# A nanobody against a Eubacteriales helix-turn-helix protein

An asparagine in a loop of the target, a helix-turn-helix protein from Eubacteriales, sits where the starting nanobody's binding loops CDR1 and CDR3 meet.

Target sequence: MIKIHLSKILGEKRMSQAELARITNIRPNTISEIYNELIERINLEHLDKICEVLNCDVADLIEHIPNKRR

Starting nanobody: EVQLLESGGGEVQPGGSLRLSCAASGFTFSNPVDSWYRQAPGKQREWVSIILPSGKTHYAESVKGRFTISRDNAKNTLYLQMSSLRAEDTAVYYCARWPRGYPGGRYRTYDYWGQGTLVTVKP

Structure prediction before any mutation:
Amino acid sequence: MIKIHLSKILGEKRMSQAELARITNIRPNTISEIYNELIERINLEHLDKICEVLNCDVADLIEHIPNKRR
Amino acid sequence: EVQLLESGGGEVQPGGSLRLSCAASGFTFSNPVDSWYRQAPGKQREWVSIILPSGKTHYAESVKGRFTISRDNAKNTLYLQMSSLRAEDTAVYYCARWPRGYPGGRYRTYDYWGQGTLVTVKP
Repeated sequence: MIKIHLSKILGEKRMSQAELARITNIRPNTISEIYNELIERINLEHLDKICEVLNCDVADLIEHIPNKRR
Repeated sequence: EVQLLESGGGEVQPGGSLRLSCAASGFTFSNPVDSWYRQAPGKQREWVSIILPSGKTHYAESVKGRFTISRDNAKNTLYLQMSSLRAEDTAVYYCARWPRGYPGGRYRTYDYWGQGTLVTVKP
């Protein structure tokens, strides 16, 4: 499964979704979809902007968790 | 231990100016994201300004055109130049510095916060 850590990172940095949207110039609805892990497709330019603002790697933001079900 | 120390706060008349400084010790920041936040009495802490590793700056709408964030990497110091100050700017101002990367592999936040400096704009 894919885990998106945007909510955790924003909480630790005490930054709101609205502030991130303003800084990145990404639509607030898109930020909300990423934050709530409802997004199915992600724009690479959005990843670049978000990672620059949060000063993290893509791997910090998006994590593949191996599927271990039998 | 890493320390961030804000200075430059004080009392000022409406329309006045102050320059806040945030000096870092115990760690040299490479390519940080730097921010100023403020907290007025009885209110939540709010974001004020950010400067990205590229040097690009952004401001909260309430301070845009009046505040200027900058940094001097040689002095390991972040600044906030505040002008046209208003009573609603009265708050404790905090600097935050976000280094690139972290030890140990998975995402770990070592975000550094200062102790705050009080800015009082007289009514």

That asparagine is the target's Asn55, with residues numbered sequentially along each chain and not by an antibody scheme. All structures and effects described here come from a prediction model and may differ from real binding. Each step mutates the current lead, the best design so far.

## CDR1 and CDR3

Step 1. What does tyrosine in place of Pro32 in CDR1 do?

Result: The predicted effect is positive, and this design becomes the current lead. Either residue only grazes the target's Asn55. Elsewhere, the binder's Tyr37 and Pro103 gain packing against the target's Arg14 and Glu12, respectively, so removing a rigid proline may help indirectly.

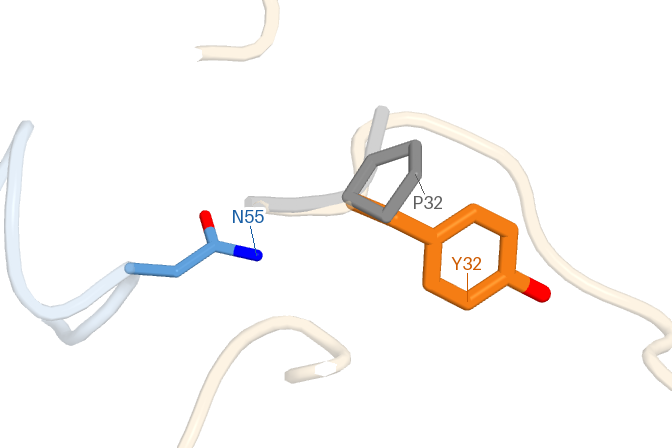
Tyrosine (orange) in place of Pro32 (gray), with the target's Asn55 (blue). Only one of the repeated predictions is pictured each time, with dashes for its possible hydrogen bonds; only those that persist from model to model count as bonds in the text.

Step 2. How does asparagine in place of Arg100 in CDR3 fare?

Result: Predicted binding is reduced, so arginine stays. Asparagine still rests against the target's Asn55 and adds a hydrogen bond to it, but the salt bridge to the target's Asp57 is gone. That charge pairing probably matters more.

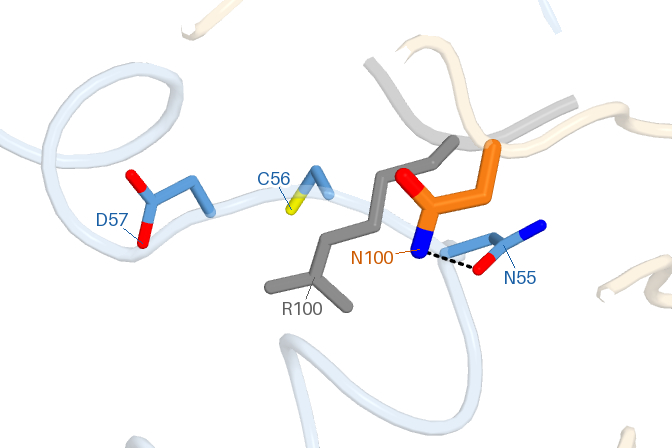
Asparagine in place of Arg100, with the target's Asn55, Cys56 and Asp57.

Step 3. What about phenylalanine in place of Tyr107 in CDR3?

Result: Predicted binding is essentially unchanged, and tyrosine is kept. Without its hydroxyl, the ring trades a faint contact with the target's Asp57 for faint ones with Asp60 and Glu63. The binder's Tyr102 and Pro103 lose packing at no evident cost.

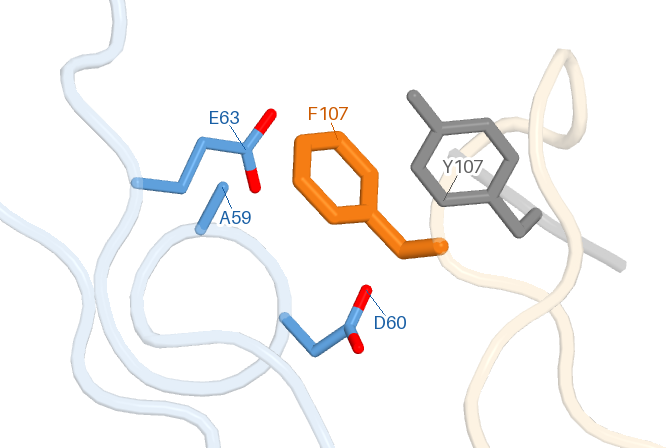
Phenylalanine in place of Tyr107, with the old binder overlaid on the new pose near the target's Ala59, Asp60 and Glu63.

Step 4. What follows from proline in place of Tyr32 in CDR1, together with tyrosine in place of Pro103 in CDR3?

Result: The pair is predicted to impair binding and is dropped. Position 32 still just brushes the target's Asn55. Pro103 lies against the target's Glu12, whereas Tyr103 finds no stable partner, and other CDR3 contacts with the target's Ile9 and Asp60 disappear. Undoing step 1 may contribute, but the two effects cannot be separated.

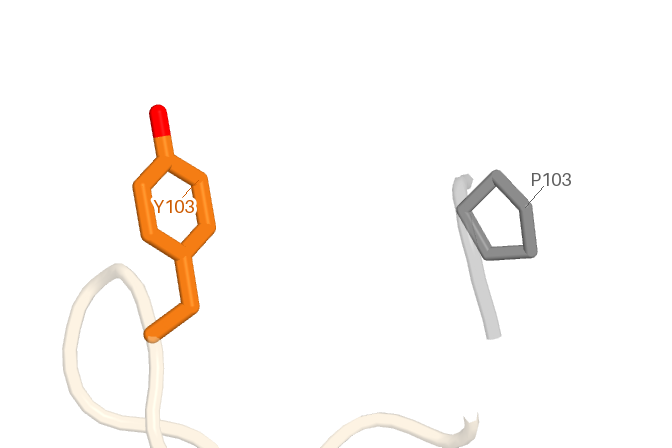
Tyrosine in place of Pro103, with the old binder overlaid on the new pose and no target residue near enough to draw.

## The target's surface around Glu52 to Asp60

Step 5. What happens with phenylalanine in place of Leu52 in CDR2 and lysine in place of Pro99 in CDR3?

Result: The predicted effect is strongly negative, and neither is kept. In the current lead, Leu52 nestles against the target's Glu52 and Val53, while Pro99 skims its Asn55. The variant cannot be placed reliably on the target. The bulky ring, the new charge or a loosened loop could each be responsible.

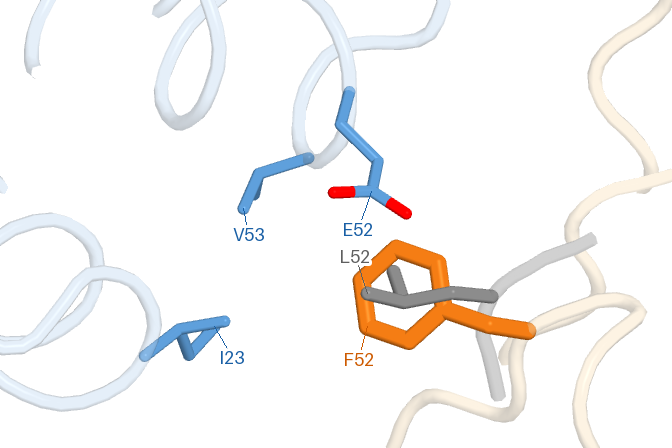
Phenylalanine in place of Leu52, with the target's Ile23, Glu52 and Val53.

Step 6. How does CDR3 respond to phenylalanine in place of Arg100?

Result: Predicted binding is greatly reduced, so arginine remains. No dependable complex emerges. Arginine lays its chain along the target's Asn55 and pairs with its Asp57, while phenylalanine offers neither charge nor side-chain hydrogen bonds. Together with step 2, this suggests a need for a polar, preferably positive, side chain.

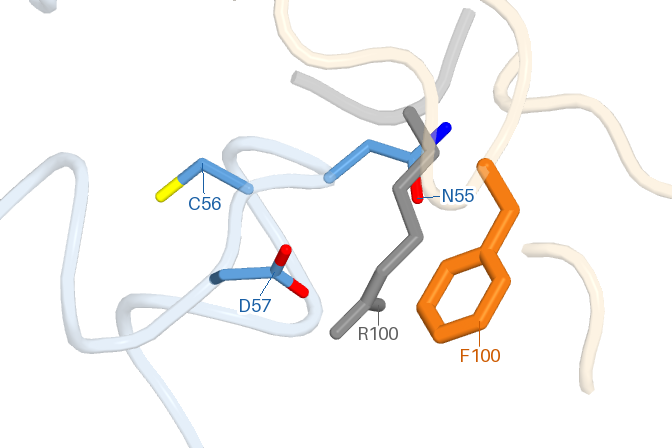
Phenylalanine in place of Arg100, with the target's Asn55, Cys56 and Asp57.

Step 7. What is the effect of leucine in place of Asn31 in CDR1?

Result: The mutation is predicted to impair binding and is set aside. Its backbone hydrogen bond to the target's Asn55 survives, but CDR3 contacts shift. The binder's Arg100 gains a bond to the backbone of the target's Cys56, while the binder's Gly101, Tyr102 and Pro103 lose contacts. A greasy side chain may be a poor match for this polar spot.

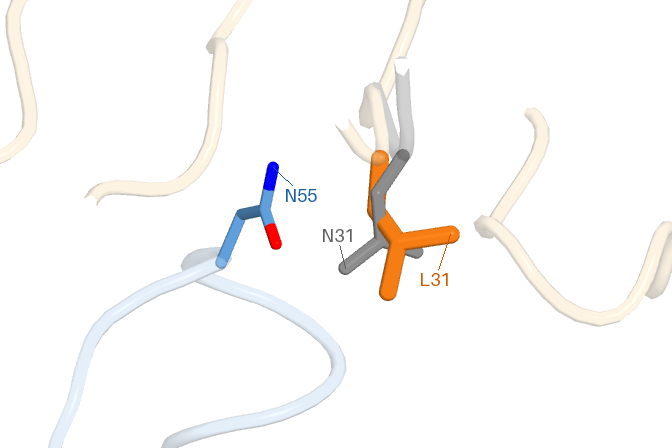
Leucine in place of Asn31, with the target's Asn55.

Step 8. What do alanine in place of Pro103 and arginine in place of Thr109, both in CDR3, do together?

Result: Their predicted effect is negative, and the current lead stands. Unlike threonine, Arg109 reaches the target, touching Cys56 and forming a salt bridge with Asp60. However, Ala103 gives up packing against the target's Glu12, and the binder's Tyr102 and Arg106 let go of Asp60. A new salt bridge does not guarantee a net gain, though neither mutation alone can be blamed.

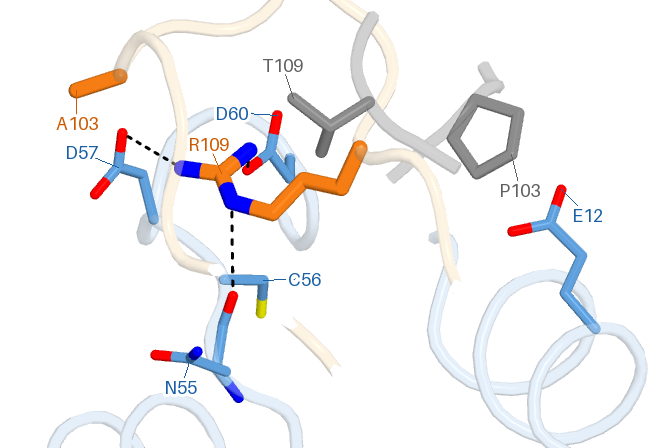
Arginine in place of Thr109 and alanine in place of Pro103, with the target's Glu12, Cys56, Asp57 and Asp60.

Step 9. What about aspartate in place of Asn31 in CDR1?

Result: The predicted effect is about neutral, and asparagine stays. The backbone bond to the target's Asn55 persists, although the binder's Tyr102 leaves the target's Ile9. Aspartate resembles asparagine in size and polarity, which may be why it is tolerated where leucine is not.

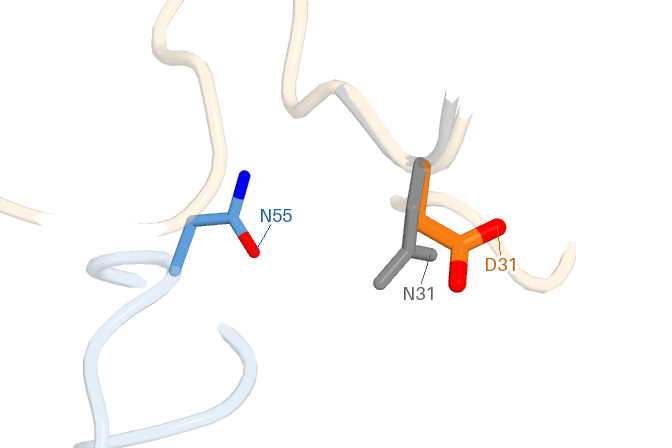
Aspartate in place of Asn31, with the target's Asn55.

Step 10. How does alanine in place of Pro53 in CDR2 fare?

Result: Predicted binding is improved, and Ala53 joins Tyr32 in the current lead. Proline's slight touch on the target's Asn55 vanishes, as do some CDR3 contacts with the target's Ile9, Glu12 and Asp60. The contacts do not explain the gain, and they caution against blaming earlier setbacks on those same losses.

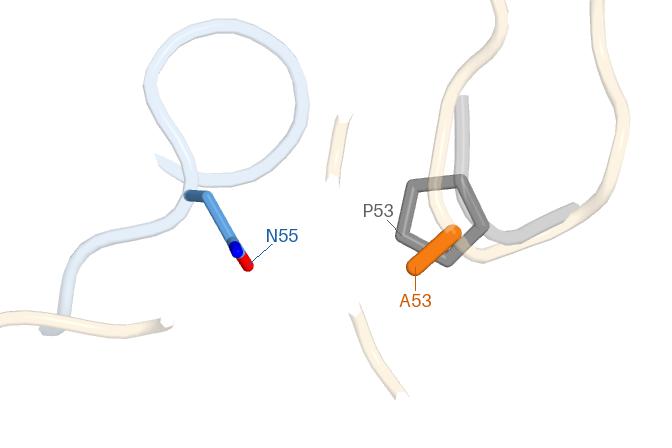
Alanine in place of Pro53, with the target's Asn55.

Step 11. What comes of glutamate in place of Tyr32 in CDR1 with proline in place of Gly101 in CDR3?

Result: Predicted binding is about unchanged, and neither is carried forward. Position 32 remains at the fringe of the target's Asn55. Proline lacks a backbone NH, and Gly101's backbone hydrogen bond with Asn55 gives way to packing against the target's Asn55 and Cys56, possibly an even trade.

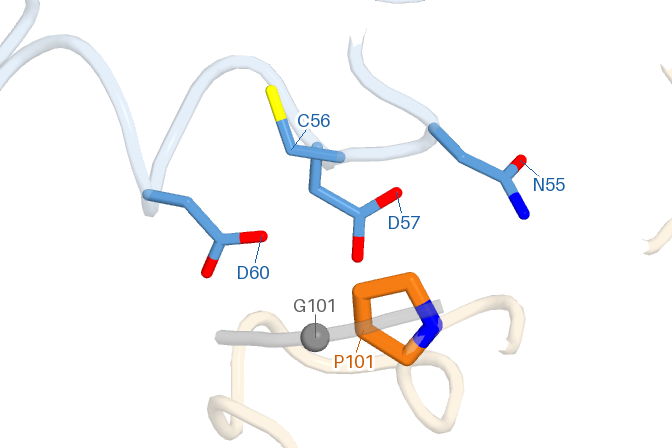
Proline in place of Gly101, with the target's Asn55, Cys56, Asp57 and Asp60.

Step 12. What does leucine in place of Trp98 in CDR3 do?

Result: It is predicted to impair binding severely, so tryptophan is retained. Trp98 spreads across the target's Lys13, Met15 and Leu54 while its backbone bonds to Asn55. With leucine, the model finds no convincing arrangement, probably because the smaller side chain cannot cover this broad patch.

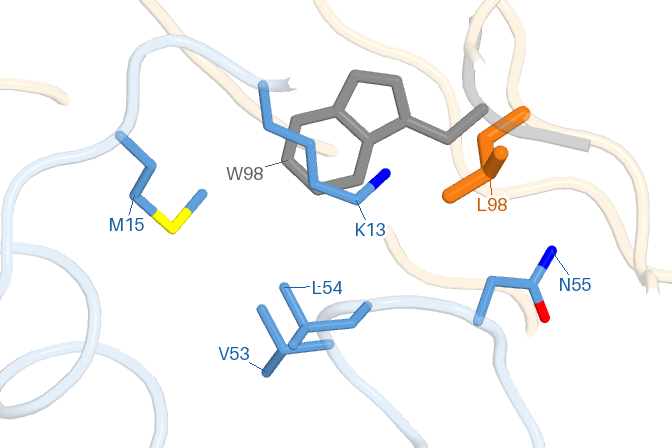
Leucine in place of Trp98, with the target's Lys13, Met15, Val53, Leu54 and Asn55.

Step 13. How does CDR3 respond to asparagine in place of Gly101?

Result: The predicted effect is roughly neutral, and glycine stays. Position 101 loses its backbone bond with the target's Asn55. New hydrogen bonds from the binder's Arg100 and Tyr107 to the target's Cys56 and Asp60, respectively, may compensate.

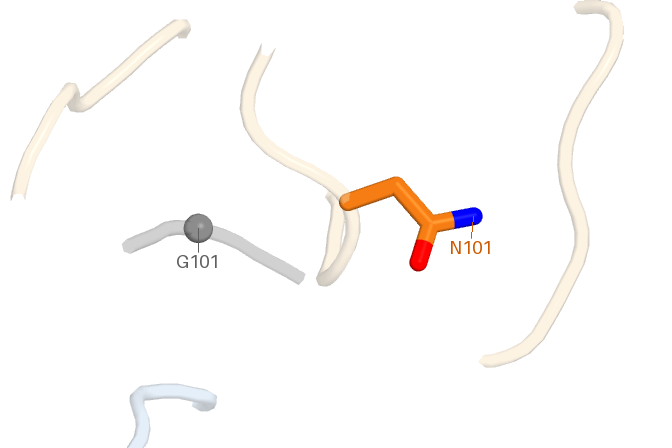
Asparagine in place of Gly101, with the old binder overlaid on the new pose and no target residue near enough to draw.

## The target helices carrying Ile23 and Val53

Step 14. What happens with isoleucine in place of Leu52 in CDR2?

Result: Predicted binding is practically unchanged, so leucine remains. Isoleucine keeps contact with the target's Glu52 but not its Val53. The position seems to accept a different shape at the same size and hydrophobicity.

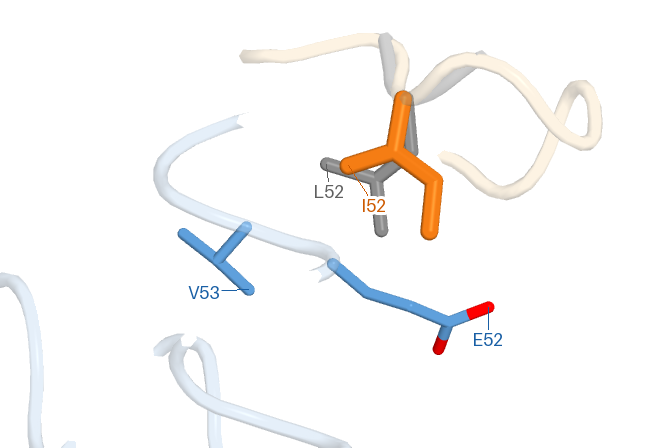
Isoleucine in place of Leu52, with the target's Glu52 and Val53.

Step 15. What follows from valine in place of His58 in CDR2 and alanine in place of Pro99 in CDR3?

Result: Together they are predicted to improve binding, and both enter the current lead. Valine, like histidine, sits against the target's Ile23 and may suit that nonpolar side chain better. Position 99 still only skims the target's Asn55. The binder's Trp47 gains packing against the target's Arg22, and the binder's Arg100 gains hydrogen bonds to the target's Asn55 and Cys56 backbone. The credit belongs to the pair.

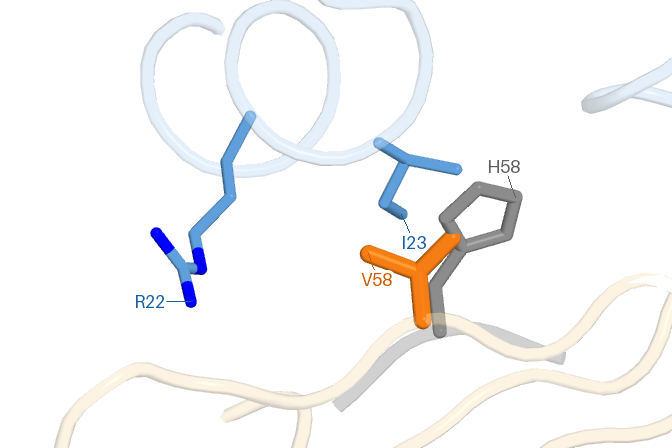
Valine in place of His58, with the target's Arg22 and Ile23.

Step 16. What is the effect of leucine in place of Val33 in CDR1?

Result: Predicted binding is sharply reduced, and valine is kept. Leucine still meets the target's Asn55 and also reaches its Val53, but the binder's Leu52 and Trp113 lose packing against the target's Glu52 and Lys13, respectively. The extra bulk may wedge the surfaces apart.

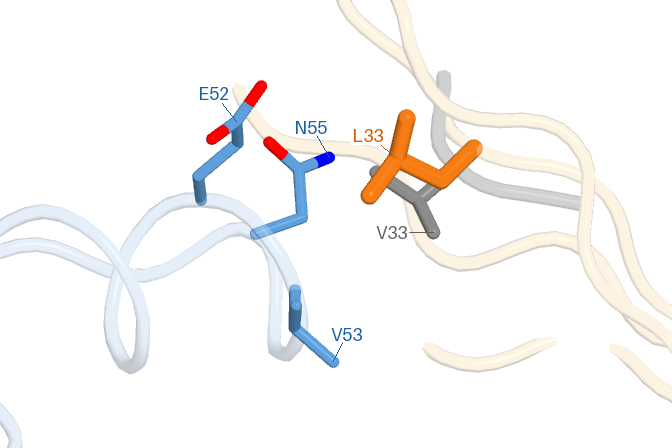
Leucine in place of Val33, with the target's Glu52, Val53 and Asn55.

## The whole interface

The best design comes from step 15 and carries Tyr32, Ala53, Val58 and Ala99. Its predicted binding is greatly improved over the start, and its interface is modelled with confidence.

Final nanobody: EVQLLESGGGEVQPGGSLRLSCAASGFTFSNYVDSWYRQAPGKQREWVSIILASGKTVYAESVKGRFTISRDNAKNTLYLQMSSLRAEDTAVYYCARWARGYPGGRYRTYDYWGQGTLVTVKP

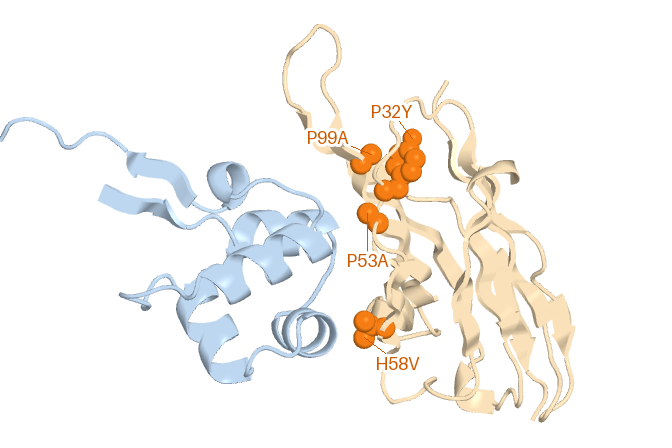
The final complex, with the target pale blue, the binder pale orange and the side chains that differ from the start as orange spheres.

What does this target want from a binder?

The predictions favor a close fit around the target's Asn55. On the binder, that means a broad aromatic side chain at 98 against the target's Lys13 and Leu54, a long positive one at 100 for its Asp57, a compact valine at 33 and a small polar residue at 31. Moderately sized aliphatic residues at binder positions 50, 52 and 58 suit the target's Ile23 and Val53. The framework's Tyr37, Trp47 and Trp113 add packing, though they and position 50 go untested.

The predictions also favor replacing the binder's prolines at 32 and 53, and at 99 in combination with Val58, although these positions hardly meet the target. They argue against shrinking Trp98, removing Arg100's charge, enlarging Val33 or making position 31 greasy, and against the combination of Phe52 and Lys99.